# Mutating a minibinder against a RidA family protein

The target is a RidA family protein from Pseudomonadota.

Target sequence: MDKEIIDVSPISEALAKGNIPLSPAVKANGFVFVSGLPPFDRATGAMVKGDIAAQTEASLENVKAALEAAGSSLDKVVKATIYISNAAWFSRVNEVYARYFPHDPPARTFVAVGSWPLEFDIEVECIALA

Starting minibinder, 78 residues: GRRFLREIRRYARRSGVRLVRVRRDDDYLYLYFRSRRNPNGPPVVQPIPVDDDGDDEFADLLAYFIIRQVVAALAAQQ

The two are predicted to dock like this:
């Protein structure tokens, strides 16, 4: 079984230019694996900072775009993992998250990490049916 | 581009890393980084293909991933 690397604009272009050993999405064996995606604005490539709700929206929109590039969709997600820098934001993150998974939500893990080196506070990764 | 190096310096500063040298040939821009906690250690060198068009559209994303990789490489030297 061969894996298929999915190009996802604009993150794939940045990764290639930097020779970064990371694929934003991989399709294999009937599943799509989406890397933990930070909250960047897809039109500009700029990181969304500050408001945790806006950051959560940006990360989930990036996950959605990666799934769609792979021929999948949010409603096919079976596992989501959310990494946050401060557990106190769980409720605000969950409010946004619920709008993206309103029905039959996937299995989910929240992980509180230490600080990142940057000014954003969330990444979301997922596994979906292809 | 000028935006890319600005973002590199910004992310490096927040990550405890310093951009200590920039060198360029016809094909690559070479960025040299050192840890602030180990300023005498060997630098990590990151080559970036030269962008002749001057388009900085993805400068923030590229800088983020470059600094993330550099932090990991510098930590591995400890």
């Amino acid at each position: 079984m061969d894996k298929e690397i999915i190009d996802v604009s604009p993150i794939s272009e940045a990764l290639a230019k930097g020779n970064i050993p990371l694929s934003p999405a991989v399709k294999a064996n009937g599943f799509v694996f989406v890397s933990g995606l930070p909250p960047f604005d897809r039109a500009t490539g700029a990181m969304v900072k500050g408001d945790i709700a806006a950051q959560t929206e940006a990360s989930l929109e990036n996950v959605k775009a990666a799934l769609e590039a792979a021929g999948s969709s949010l409603d096919k997600v079976v596992k989501a993992t959310i990494y946050i820098s401060n557990a106190a934001w769980f409720s605000r993150v969950n409010e946004v998250y619920a709008r993206y998974f309103p029905h039959d939500p996937p299995a989910r893990t929240f992980v509180a990490v230490g600080s990142w080196p940057l000014e954003f506070d969330i990444e979301v990764e997922c596994i979906a049916l292809a | 581009g000028r935006r890319f190096l600005r973002e590199i310096r910004r992310y490096a500063r927040r990550s405890g890393v310093r951009l200590v040298r920039v060198r360029r040939d016809d094909d690559y821009l070479y960025l040299y980084f050192r840890s602030r906690r180990n300023p005498n250690g060997p630098p990590v060198v990151q080559p970036i293909p030269v962008d002749d068009d001057g388009d900085d559209e993805f400068a923030d994303l590229l800088a983020y991933f470059i600094i993330r990789q550099v932090v990991a490489a510098l930590a591995a030297q400890q």

The site on the target includes a helix spanning P10 to G18, the loop after it, loop residues between P38 and K49 and from P117 to F120, and the strand residue E123. All structures and effects on binding described here are computed, not measured.

## R10L/Y11E/L62D/R68S

After R10L/Y11E/L62D/R68S, predicted affinity is lower, and the starting design remains the running best. Binder R10 and R68 originally form salt bridges with target E119 and E123, L62 rests against target K17, and Y11 grazes target M47. The variant cannot be placed reliably. Losing salt bridges and adding acids near an acidic site may hurt, but no single mutation can be blamed.

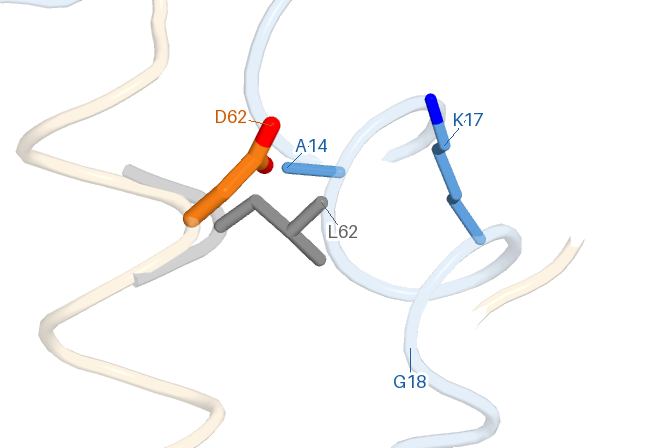
L62D overlaid on the earlier pose near target A14, K17 and G18, with the old side chain gray, the new one orange and target residues blue. Each close-up shows one of several predicted models, with close polar atoms joined by dashes; the discussion ignores those that don't recur across predictions.

## Q46V

Given Q46V, predicted binding stays about level. The binder's third strand loses a hydrogen bond to the backbone of target G18, while binder Q69 picks up target P21. That bond seems dispensable or compensated, and the mutation is not kept.

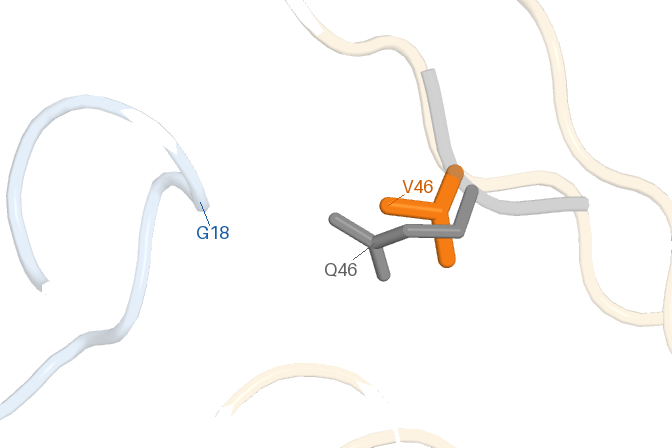
Q46V beside target G18.

## S15A

The S15A mutation compromises predicted affinity and is dropped. This serine, in the binder's first helix, hydrogen-bonds to the backbone of target P117. Alanine lacks the hydroxyl and offers little surface in exchange, which may explain why no dependable pose emerges.

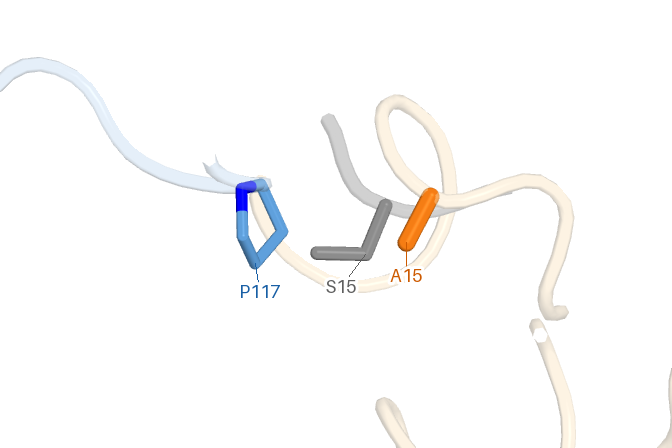
S15A overlaid on the earlier pose beside target P117.

## Y64L

The computed outcome of Y64L is a loss, so tyrosine stays. From the binder's second helix, its ring lies against target P38, M47 and F120, and its hydroxyl bonds to target E123. The variant's placement is uncertain, but leucine probably fills this space less well than a flat ring.

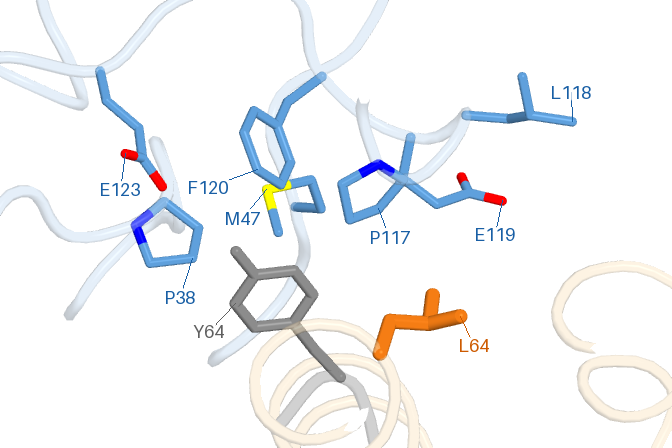
Y64L among target P38, M47, F120 and E123.

## Y11F

The verdict on Y11F is a roughly equivalent predicted binder. In the first helix, tyrosine only brushes target M47, whereas phenylalanine leans on target E119. The hydroxyl appears to matter little, and the running best is unchanged.

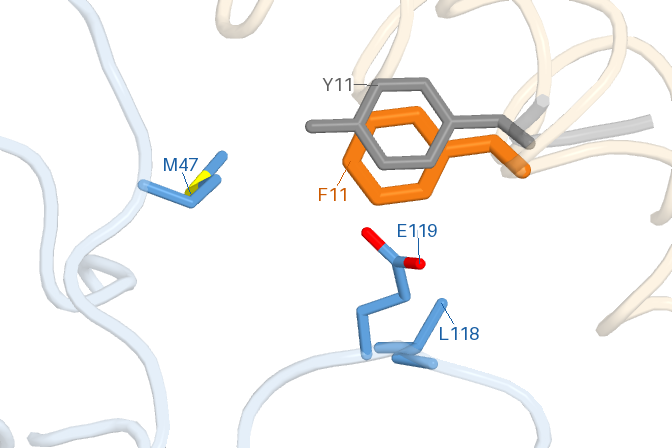
Y11F near target M47, L118 and E119.

## F58V/Y64M

Modelled binding with F58V/Y64M worsens, and the pair is discarded. The second helix gives up two rings: F58 against target P10 and E13, and Y64 against target P38, M47 and F120. No trustworthy pose results. The earlier leucine variant makes position 64 a suspect, though neither mutation is isolated here.

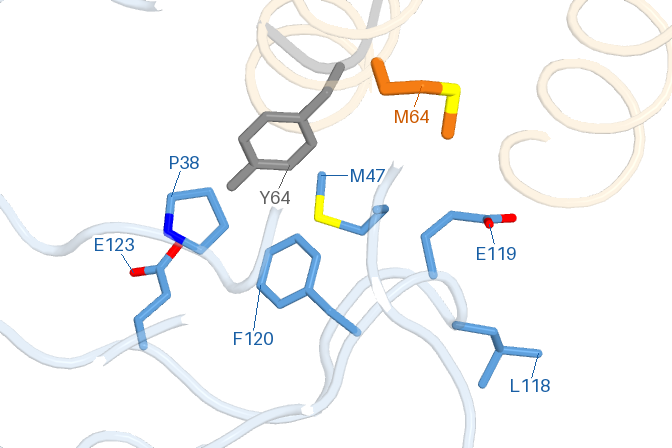
Y64M among target P38, M47, F120 and E123.

## R10K/S15W

After R10K/S15W, expected affinity is about the same, and neither is adopted. Lysine preserves the salt bridge to target E119, along with the like-charge proximity to target K49. Tryptophan trades serine's hydrogen bond for packing against target P117 and L118, perhaps compensating in a way alanine cannot.

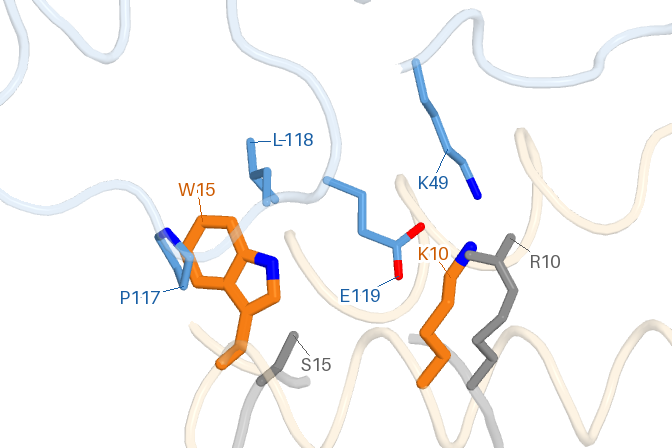
R10K/S15W near target K49, P117, L118 and E119.

## N38R/E57A/L62I/Y64F

Given N38R/E57A/L62I/Y64F, predicted binding rises, making this the running best. Binder F64 loses the hydrogen bond to target E123 but retains the ring's neighbours and adds target L118. Binder I62 reaches target A14 as well as K17. E57A removes a faint touch on target T44, and binder loop position 38 has no stable contact before or after.

Elsewhere, the third strand gains contacts with target G18 and N19, binder R10 loses its salt bridge, and binder R14 nears the like-charged target K49. Better nonpolar packing is a plausible cause of the gain, but the credit cannot be divided.

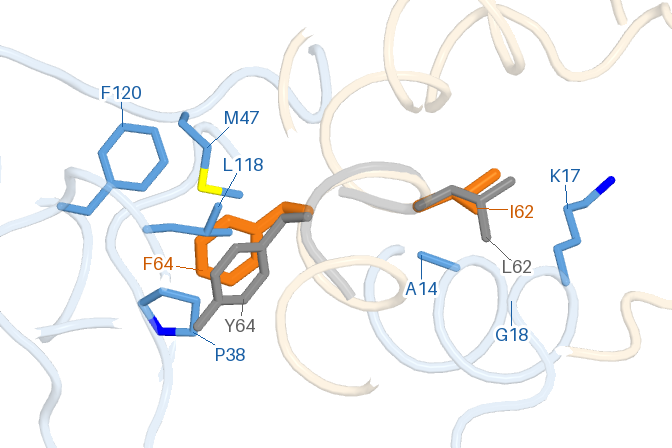
Y64F and L62I with target A14, K17, P38, M47, L118 and F120.

## R68Q

The R68Q mutation weakens predicted affinity, so arginine stays. Its salt bridge from the second helix to target E123 dwindles to a glancing contact with neutral glutamine. Binder L61 gains contact with target I11, apparently too little to replace the charge pair.

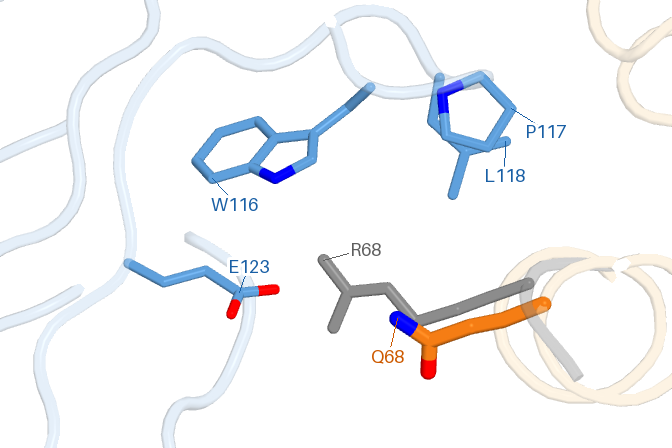
R68Q near target W116, P117, L118 and E123.

## I66V

The computed outcome of I66V is an improvement, and it joins the running best. Both side chains sit against target G18 from the second helix, valine being one carbon smaller. The contacts do not explain the gain.

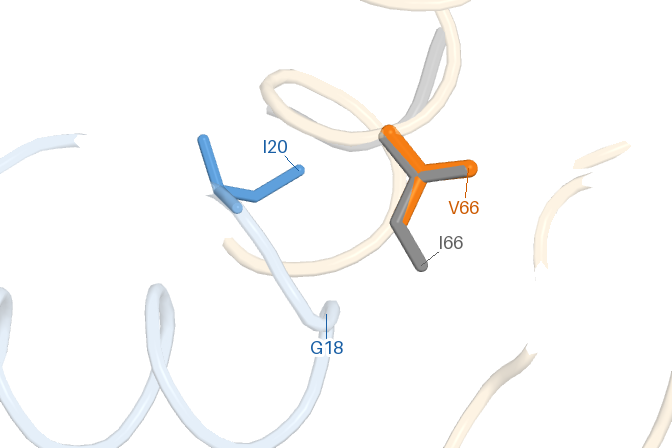
I66V beside target G18 and I20.

## P49N/Q69Y

The verdict on P49N/Q69Y is an improved predicted binder, and both carry forward. In the third strand, proline only skims target A16, K17 and N19. Asparagine packs against K17 and makes hydrogen bonds with it, one backbone to backbone, possibly helped by the amide hydrogen that proline lacks.

In the second helix, Y69 covers target I20 and P21, where glutamine reaches only I20. Either mutation could drive the gain, which comes despite binder D51 losing its salt bridge to target K17 and binder F65 losing target I20.

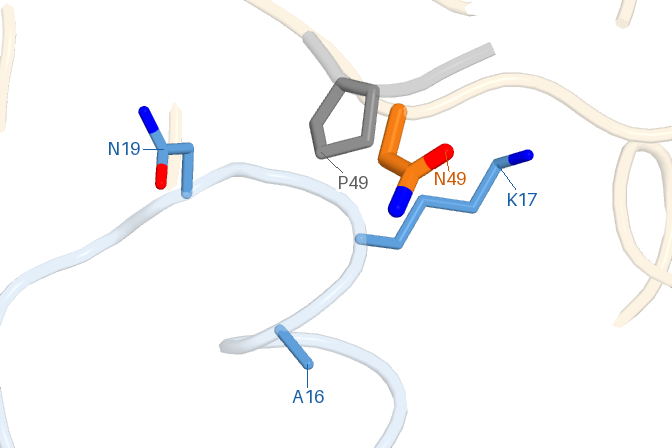
P49N beside target A16, K17 and N19.

## D51E/F58V

Modelled binding with D51E/F58V improves, giving a new running best. Binder loop position 51 goes from grazing target K17 to no stable contact. Valine settles against target E13 and A14, whereas phenylalanine meets P10, T44 and G45. Binder A57 and D60 now take up target T44 and G45, suggesting that a smaller side chain lets the helix seat differently. F58V also appears in an earlier losing pair, so its company evidently matters.

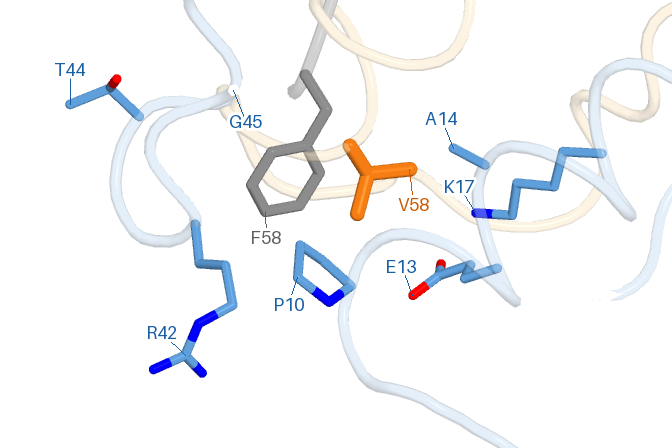
F58V among target P10, E13, A14, T44 and G45.

## L61H

After L61H, predicted affinity is far lower, and leucine is retained. It nestles against target P10, F40 and G45 from the second helix. The variant has no reliable pose, and the likely reason is that polar histidine suits this greasy patch poorly.

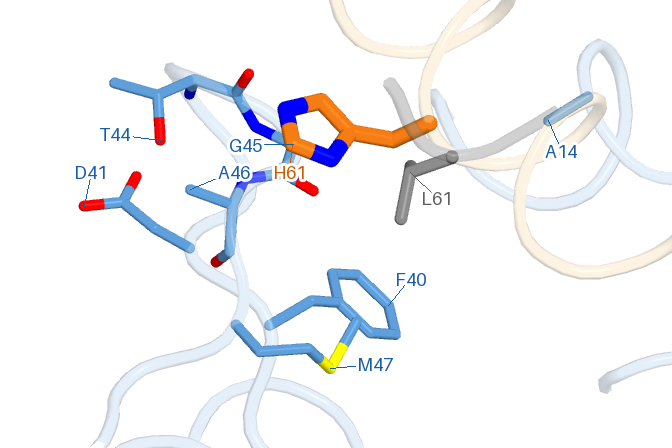
L61H overlaid on the earlier pose near target A14, F40, G45 and M47.

## I48V

Given I48V, computed binding stays about level, and the mutation is set aside. Either branched side chain reaches target G18 from the third strand. Binder N49 loses its packing against target K17, at no evident cost.

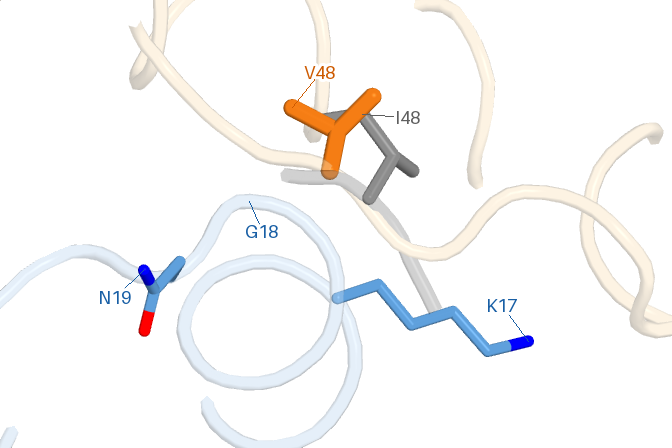
I48V near target K17, G18 and N19.

## P47H

The P47H mutation leaves predicted affinity about unchanged and is not kept. At this third-strand position, proline and histidine both lie against target N19 and hydrogen-bond with it, proline through a backbone bond. One arrangement seems to substitute for the other.

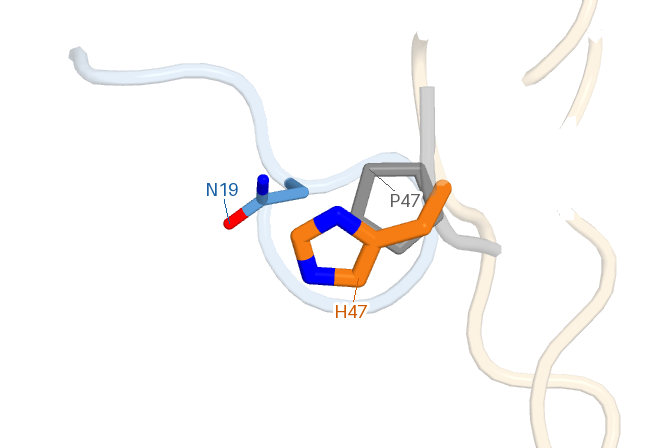
P47H beside target N19.

## G54A

The modelled outcome of G54A is an improvement, and it is kept. In this binder loop, glycine hardly reaches target K17, while alanine rests against it. The added methyl may supply useful packing, stiffen the loop, or both.

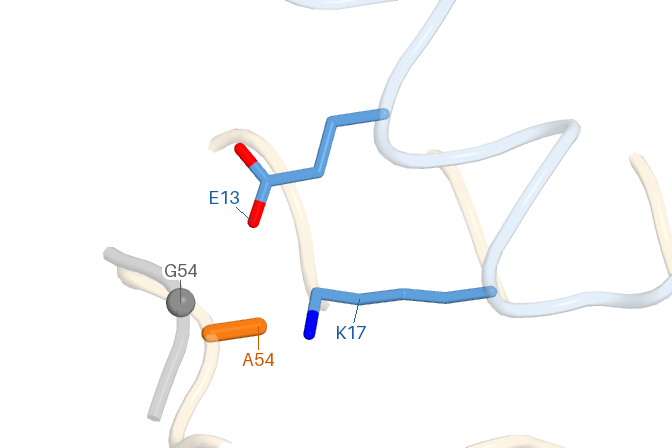
G54A near target E13 and K17.

## I62L

Predicted binding with I62L holds, and isoleucine stays. Restoring the original leucine preserves contact with target A14 and K17, while binder L61 gains target I11 and binder V66 loses target G18. Either isomer appears to serve in this background.

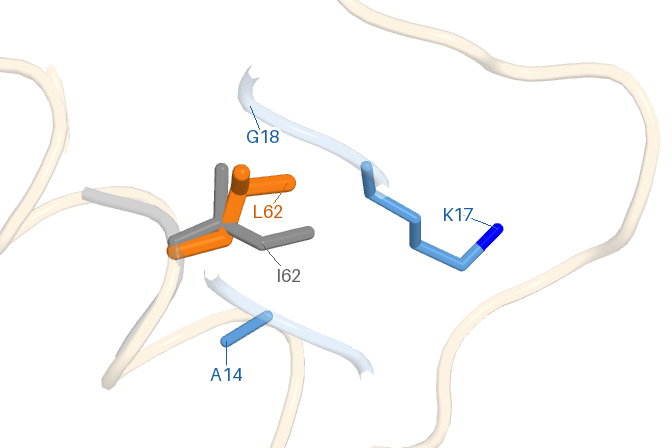
I62L near target A14, K17 and G18.

## The final design and what the target wants

The overall best carries N38R/P49N/D51E/G54A/E57A/F58V/L62I/Y64F/I66V/Q69Y. Its predicted binding is far better than the starting design's, and its interface is modelled with confidence.

Final sequence: GRRFLREIRRYARRSGVRLVRVRRDDDYLYLYFRSRRRPNGPPVVQPINVEDDADDAVADLIAFFVIRYVVAALAAQQ

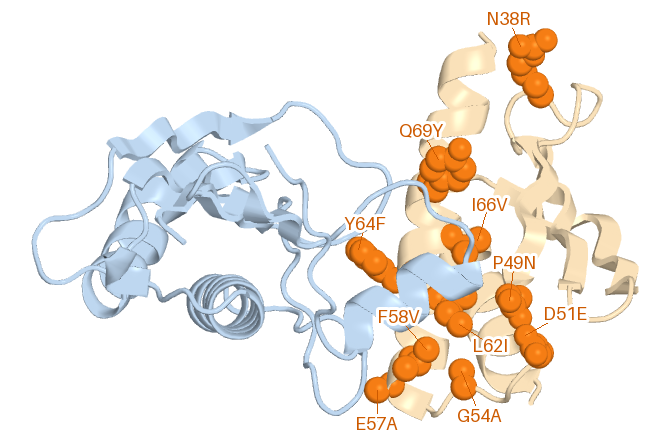
The final complex, with the target pale blue, the binder pale orange and side chains that differ from the start as orange spheres.

The predictions favor a largely nonpolar face on the binder's second helix. Leucine at 61 meets target P10 and F40, and an aromatic ring at 64 meets target P38, M47 and F120. Aliphatic side chains at 58, 62 and 66 follow the target's helix, with valine preferred over isoleucine at 66. Binder F65, never mutated, contacts target I11, L15 and P38, while binder R68 supplies a positive charge for target E123.

Around that core, the predictions favor alanine over glycine at binder position 54, against target K17, and a side chain at 15 that can bond to or cover target P117. Binder N49 and Y69 are favored as a pair, engaging target K17, I20 and P21. Binder positions 46, 47 and 48 tolerate the substitutions tried. The changes to avoid are polar histidine at 61 above all, followed by losing the ring at 64, neutralizing 68 and trimming 15 to alanine.